Engineer: The target is ketosteroid isomerase from Pseudomonadota, and the binder is a 79-residue minibinder.

Target sequence: MRKLLLAAAIALTTFATFSLAQPAVAAETGPAAEEQAIRGIHERMAGLVQARDAGAIKQLYAGDAVLMAPGEKAVVGNEAIGARWARQFGLQDLKFSLRTEQLIVSASGDLAHDRGTYDFAATLRQSPINDTGKYVLVWQKIDGQWKIIADIFNSDPAPAAK

Starting binder sequence: MLKIDYDDAIFKDEEELEEYLKKKFGDLEVEDVIIKDDDYYVARLKAKDEEGREIDVIYTSYKKNGLLNAFFTIYKEED

The predicted pose of the binder on its target:
């Protein structure tokens, strides 16, 4: 019995129509607003990875984007990049996170440098697969939407085996 | 510790893919189909090397321009 229709008891005496529904303040423009937009995409990306939604992840990349992973040839085009992500979803217990260290939006608001670290963990059968490292993403605003045009990353050394 | 190798290829159709798989991996089994949607197909495949050790292969494909584009990630245990 799942319905979204739960009328809240509006015990209203809020004759204060002081409402939460103040009209949205017009979005700020300029680099700070664009930075927040890109950070929002990072959060959505985490959800897409959790959902194993390679088709939606593909749409985060520009059609001619390039992904450069360690030990692999460059992957050109968002369809192939989506397939590269989908390949990871064949693993078990997958966990993935990004942490931004620097995000700089150009003065024109249409290009951005995004640098940080990533953490990837998964299992294949009983064997752990771990990769921690650093990335650079280059973003471009295309038709009003931020898209990744270049994605490069490489691993940090594995911890010493004990 | 797992050793990881990558491979990719483009096939005209599923028949050509099946011939390639048989030649490269011999007898293999589809262990699980992880994704099968309009964009991508992802399966975990299982084969064995000459010493009887398991080889796990993650196969991913998508169609583009009428061709089947395939990516393979090959996992082997390393002593």
């Amino acid at each position: 019995m799942r319905k979204l229709l739960l009328a809240a008891a509006i015990a209203l005496t809020t004759f204060a129509t002081f409402s939460l529904a103040q009209p949205a303040v017009a979005a700020e423009t300029g680099p700070a607003a664009e930075e927040q937009a890109i950070r929002g995409i990072h959060e959505r990306m985490a959800g897409l990875v959790q959902a194993r939604d390679a088709g939606a992840i593909k749409q985060l990349y520009a059609g001619d984007a390039v992904l450069m992973a360690p030990g692999e040839k460059a992957v050109v085009g968002n369809e192939a990049i989506g397939a590269r992500w989908a390949r990871q979803f064949g693993l078990q217990d997958l966990k993935f996170s990004l942490r931004t260290e620097q995000l700089i939006v150009s003065a024109s608001g249409d290009l951005a440098h995004d640098r940080g670290t990533y953490d990837f963990a998964a299992t294949l059968r009983q064997s752990p697969i771990n990769d921690t490292g650093k990335y650079v993403l280059v973003w471009q605003k295309i038709d009003g939407q931020w898209k990744i045009i270049a994605d490069i990353f490489n691993s940090d050394p594995a911890p010493a085996a004990k | 510790m797992l050793k990881i190798d990558y491979d990719d290829a483009i096939f005209k159709d599923e028949e050509e893919l099946e011939e390639y798989l048989k030649k490269k991996f011999g007898d293999l089994e589809v262990e699980d189909v992880i994704i099968k949607d309009d964009d991508y197909y992802v399966a975990r495949l299982k084969a064995k090397d000459e010493e009887g050790r398991e080889i796990d292969v993650i196969y991913t494909s998508y169609k583009k321009n009428g061709l089947l584009n395939a990516f393979f990630t090959i996992y082997k245990e390393e002593d």

Where does the binder sit?

Analyst: Its sheet lies across the target helix running from about N78 to G90. On one side are the target's A54, G55 and K58; on the other are L91, Q92 and a patch formed by L124, R125, S127 and I129. Every structure and every effect on binding here comes from computation, with no experiment behind it.

Engineer: Each trial is compared with the working design, the best so far. What does I34F do in the binder's third strand?

Analyst: It is expected to give a weaker binder. I34 only grazes the target's R52, F89 and G90, whereas phenylalanine rests against F89 and G90. However, binder residues D39, Y40 and R44 lose contact with the target's G55, A86 and Q92, respectively. The larger ring may gain its place at their expense.

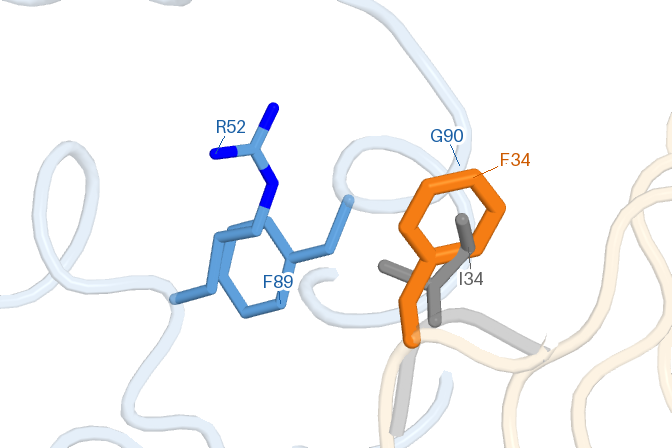
Binder swap I34F near target R52, F89 and G90, with the old side chain gray, the new one orange and target residues blue. These views use one predicted model apiece and draw its polar contacts as dashes; the description keeps to bonds found in a majority of the models.

Engineer: What about Y40D/E54N/D56E, in strands four and five?

Analyst: That is expected to be a much weaker binder. Y40 covers the target's A54, G55, G82, A83 and A86 and hydrogen-bonds to its E79 backbone; aspartate makes no lasting contact there. E54N gives up a salt bridge to target R125, while D56E keeps one. Losing the ring over those small residues is a plausible cost, though the swaps aren't separated.

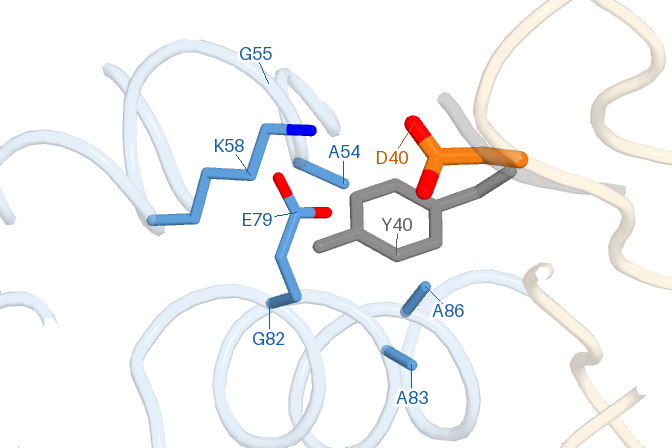
Binder swap Y40D with target A54, G55, K58, E79, G82, A83 and A86.

Engineer: And E54F alone, in strand five?

Analyst: Predicted binding is about the same. The glutamate's salt bridge to target R125 disappears, and phenylalanine finds no regular partner. That bridge seems dispensable, perhaps because binder D56 also pairs with R125. The starting sequence remains the working design.

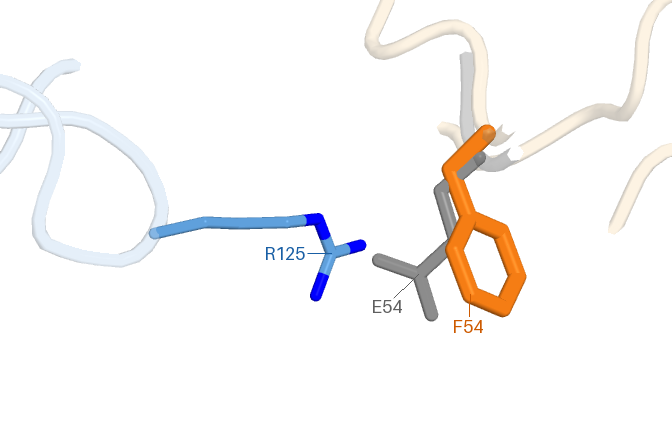
Binder swap E54F beside target R125.

Engineer: How does Y40H/R44L/T60Y fare, across strands four and five?

Analyst: A much weaker binder is expected. Originally, Y40 and R44 hydrogen-bond to the target backbone at E79 and G90, and T60 touches target A83. The variant can't be placed reliably, so its contacts are unknown. Tyrosine at 60 might crowd the helix, but any of the swaps could contribute.

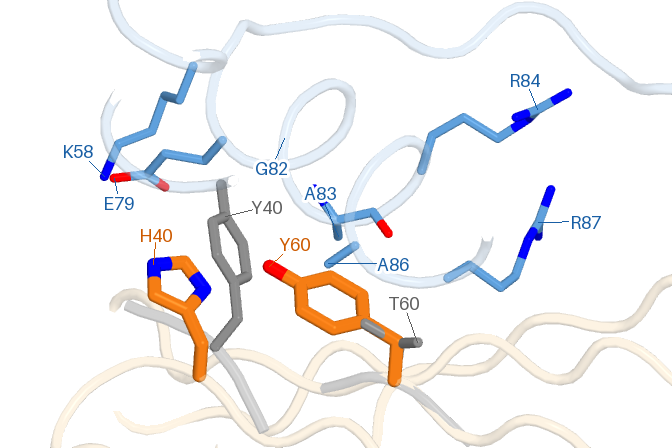
Binder swaps Y40H and T60Y, laid onto the earlier design's pose, near target K58, E79, A83, A86 and R87.

Engineer: What happens with F71L, in strand six?

Analyst: This is expected to be a stronger binder, and it becomes the working design. Phenylalanine touches target A83; leucine keeps that contact and reaches R84 too. A smaller, branched side chain may fit the helix better. The gain comes even though binder T73 loses its packing against target R87 and binder E77 loses its hydrogen bond to target S127.

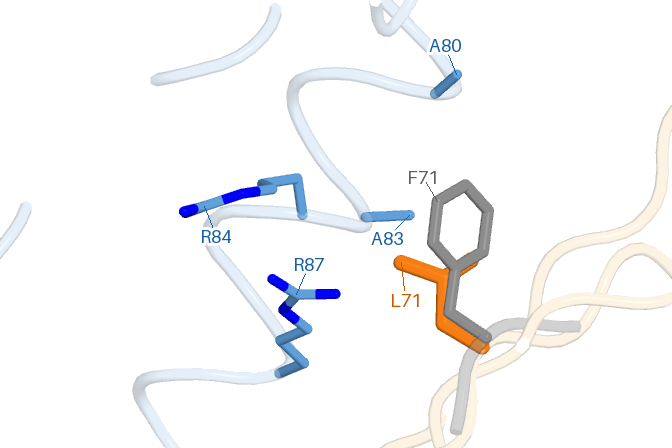
Binder swap F71L with target A80, A83, R84 and R87.

Engineer: On top of F71L, what does V42T/T60A/F72I do in strands four, five and six?

Analyst: The result is expected to be a stronger binder, so all three swaps carry forward. T42 keeps valine's contact with target A86 and adds a hydrogen bond to its backbone. A60 touches target A86 as well as the A83 and R87 that threonine reached. Position 72 goes from no lasting contact to brushing target R87.

Elsewhere, binder D8 gains a salt bridge to R87, and binder I34 settles against target F89 and G90. The smaller residue at 60 and the new hydrogen bond may seat the sheet more snugly, but no single swap can take the credit.

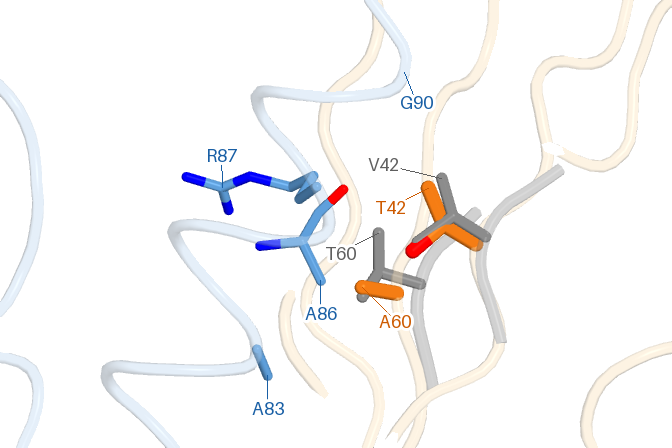
Binder swaps T60A and V42T with target A83, A86, R87 and G90.

Engineer: What about Y62R, in strand five?

Analyst: It is expected to make a weaker binder. Tyrosine lies against the target's E79, A80 and A83. Arginine keeps E79 and A80, but forms no salt bridge with E79 despite its charge. Binder K64 also loses its bridge to E79, and binder A60 loses contact with A83. A flat ring apparently suits this stretch of helix better.

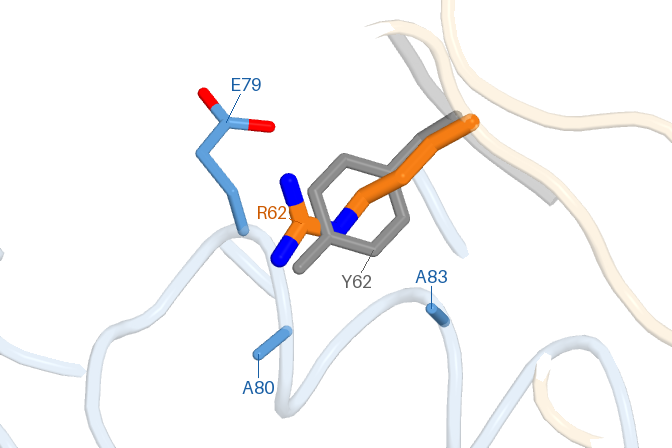
Binder swap Y62R with target E79, A80 and A83.

Engineer: And Y40F/T42F/I58N, in strands four and five?

Analyst: The prediction is a much weaker binder, with no dependable bound arrangement. The swaps remove the hydroxyls at 40 and 42, positions that hydrogen-bond to the target backbone, and add bulk opposite target A86. They also make position 58 polar, where isoleucine meets the target's R87, G90 and L91. Crowding and lost hydrophobic contact are both possible causes.

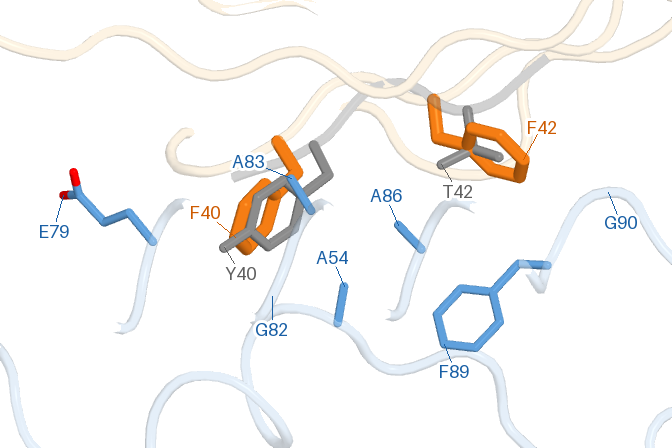
Binder swaps Y40F and T42F near target A54, E79, A83, A86 and F89.

Engineer: In the same strands, what comes of R44Q/I58F/A60G?

Analyst: This too is expected to be a much weaker binder. Q44 loses arginine's hydrogen bond to target G90 and only skims the surface. F58 keeps the target's G90 and L91 but trades R87 for L124. G60 scarcely reaches the helix that alanine rested on, and binder Y40 loses target G55 and A86. Together the swaps seem to loosen the fit along the helix.

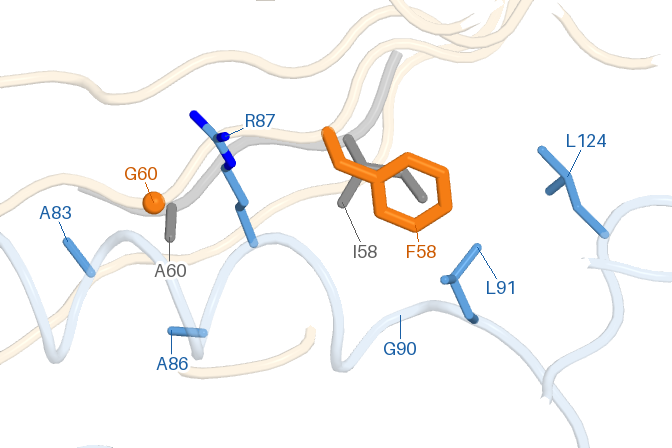
Binder swaps I58F and A60G with target A83, A86, R87, G90, L91 and L124.

Engineer: How about Y40H/K46E/I58W, also in those strands?

Analyst: A much weaker binder is predicted. H40 touches the target's K58 and A83 but loses most of tyrosine's footprint, including the backbone hydrogen bond. K46E removes a positive charge near target R125, yet glutamate doesn't pair with it. W58 hydrogen-bonds to the backbone of target R87 but gives up L91. The lost packing probably outweighs any relief of repulsion.

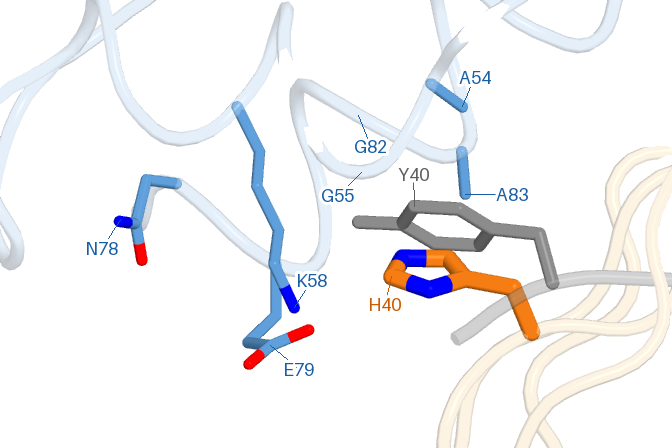
Binder swap Y40H near target A54, G55, K58, E79 and A83.

Engineer: What does Y75F do, in strand six?

Analyst: That is expected to be a weaker binder. Both rings sit against the target's L91, L124 and I129. The hydroxyl appears to matter, but the contacts don't show why.

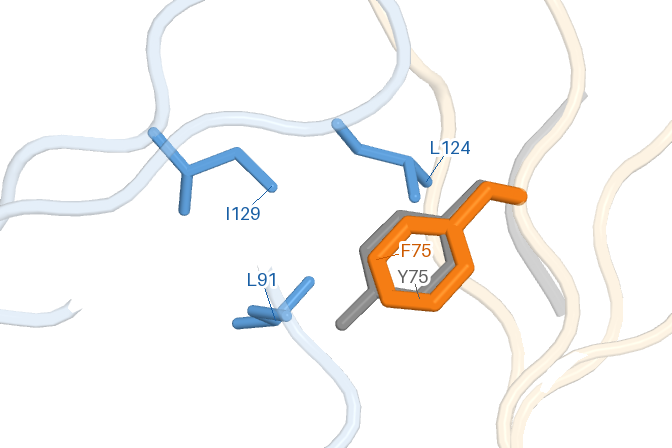
Binder swap Y75F with target L91, L124 and I129.

Engineer: And the same change in strand four, Y40F alone?

Analyst: Expected binding is essentially unchanged, and the working design keeps tyrosine. Phenylalanine loses target E79, including the backbone hydrogen bond, but still covers A54, G55, G82, A83 and A86 and adds K58. This suggests the ring matters more than the hydroxyl. It also points toward T42F, I58N or the combination as the trouble in Y40F/T42F/I58N.

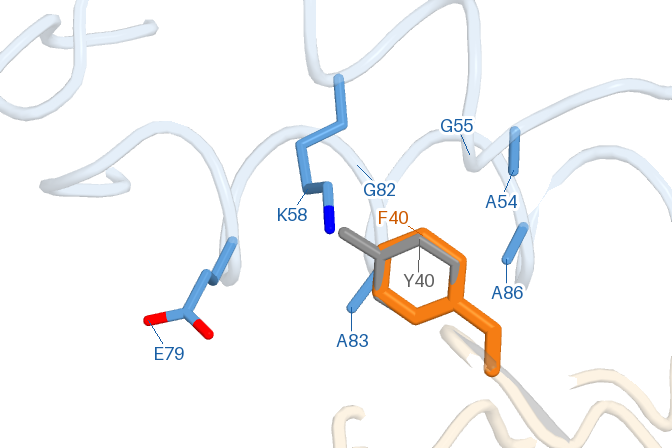
Binder swap Y40F with target A54, G55, K58, E79, G82, A83 and A86.

Engineer: What about D39K/T42F/R44S, in strand four and the loop before it?

Analyst: It is expected to be a much weaker binder, and its placement on the target is uncertain. D39 normally forms a salt bridge with target K58, which lysine could repel. T42 and R44 normally hydrogen-bond to the target backbone at A86 and G90. Both trials containing T42F lack a reliable placement, which casts suspicion on bulk there without isolating it.

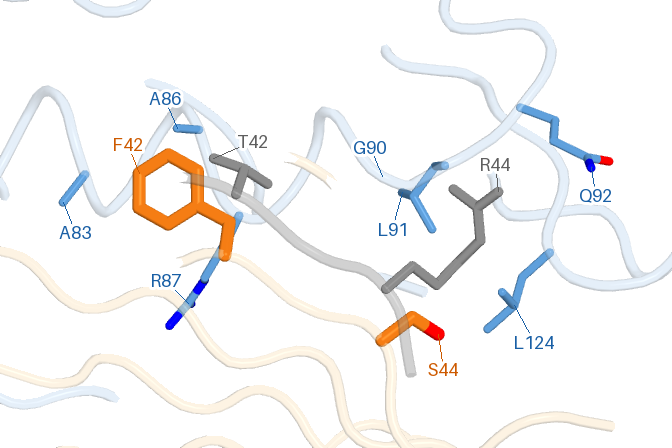
Binder swaps T42F and R44S near target A86, R87, G90 and Q92.

Engineer: How does R44W fare by itself, in strand four?

Analyst: It is expected to be neither a stronger nor a weaker binder, and isn't kept. Tryptophan loses the hydrogen bond to target G90, retains Q92 and reaches L124 and R125. Either the new packing compensates or the hydrogen bond contributes little.

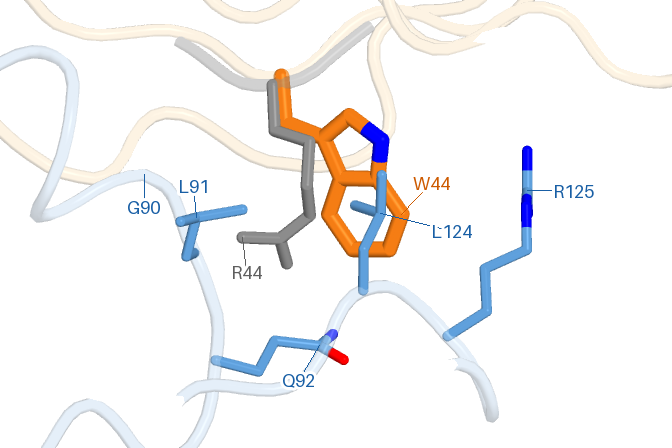
Binder swap R44W with target G90, L91, Q92, L124 and R125.

Engineer: And D56E alone, in strand five?

Analyst: Predicted binding holds about level, so aspartate stays. Either acid lies against the target's L124 and R125 and forms a salt bridge with R125. That flexible arginine can probably accommodate the extra length.

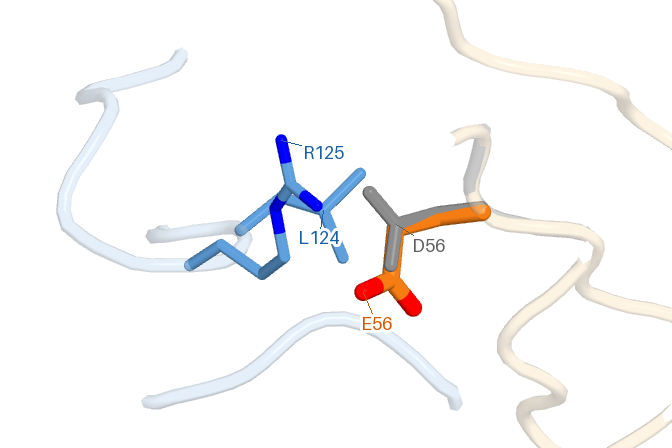
Binder swap D56E beside target L124 and R125.

Engineer: What happens with T42D/D56F/A60E, across strands four and five?

Analyst: The expectation is a much weaker binder, with no trustworthy model of the complex. T42 and A60 both sit against target A86, where acids might be buried at the cost of shedding water. D56F also removes the charge that pairs with target R125. The share of each swap is unknown.

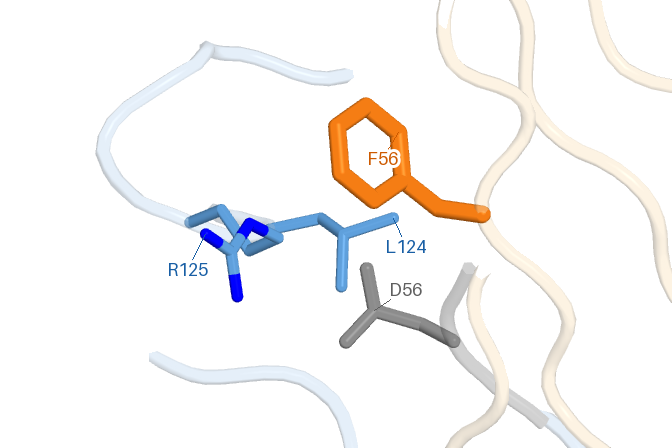
Binder swap D56F beside target L124 and R125.

Engineer: And Y40R/K46R/I58D, in those same strands?

Analyst: That variant is expected to be a much weaker binder, and it shifts on the target. R40 merely brushes target G55, abandoning the patch tyrosine covered. R46, like lysine, holds a positive charge near target R125. D58 keeps target R87 but loses G90 and L91. Putting charges on two largely nonpolar patches may explain the shift.

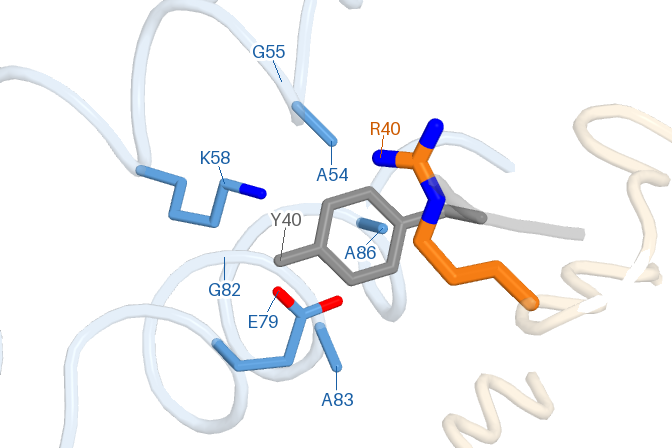
Binder swap Y40R with target A54, G55, K58, E79, G82, A83 and A86.

Engineer: What does R44S do alone, in strand four?

Analyst: A comparable binder is expected, and the working design stays as it is. Serine only grazes target G90, losing arginine's hydrogen bond there and its contact with Q92. Since both serine and tryptophan are tolerated, that bond probably adds little. R44S alone is therefore unlikely to explain the D39K/T42F/R44S result.

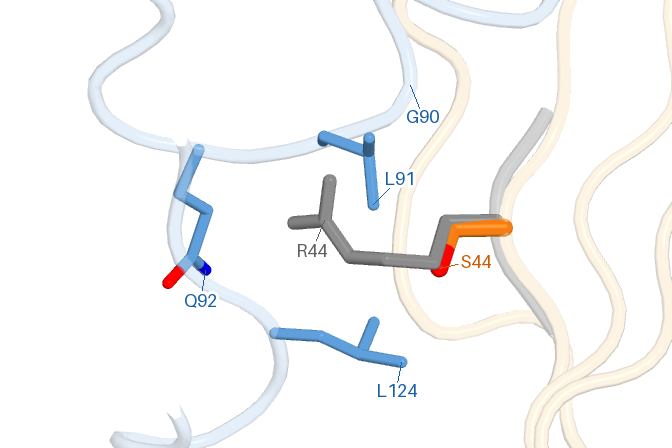
Binder swap R44S with target G90, L91, Q92 and L124.

Engineer: Which design comes out best overall?

Analyst: The one carrying V42T/T60A/F71L/F72I. It is expected to be a much stronger binder than the start, and its interface is modelled with confidence.

Final sequence: MLKIDYDDAIFKDEEELEEYLKKKFGDLEVEDVIIKDDDYYTARLKAKDEEGREIDVIYASYKKNGLLNALITIYKEED

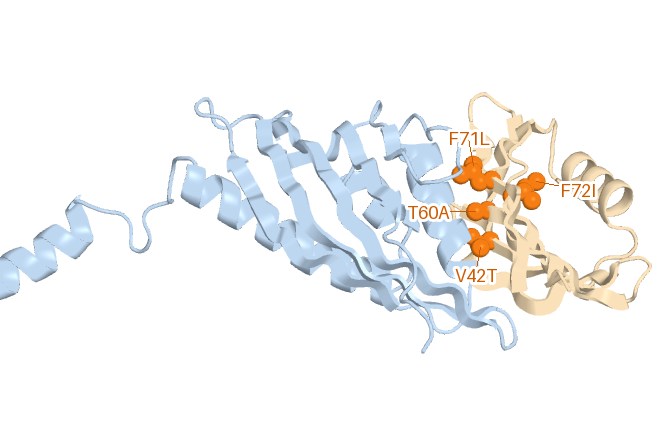
The whole final complex, with the target pale blue, the binder pale orange and side chains that differ from the start as orange spheres.

Engineer: So what does this target want from a binder?

Analyst: The predictions favor a sheet fitted closely over the target's small helix residues G82, A83, A86 and G90. On the binder, that means tyrosine or phenylalanine at 40, tyrosine over arginine at 62, and the branched I34 and L71 over phenylalanine. Binder Y75, hydroxyl included, is favored against the target's L91, L124 and I129.

In the middle of the binder's sheet, they favor a small hydrogen-bonding threonine at 42, a nonpolar isoleucine at 58 and alanine at 60, though that evidence comes only from combined swaps. At the edges, the best design pairs binder D8, D39, D56 and K64 with target R87, K58, R125 and E79, respectively. There is some freedom nearby: binder position 56 accepts either acid, 54 tolerates phenylalanine, and 44 takes serine or tryptophan.

The combined trials argue against histidine or a charge at binder position 40, bulky or acidic residues at 42 and 60, glycine at 60, and polar or aromatic replacements at 58.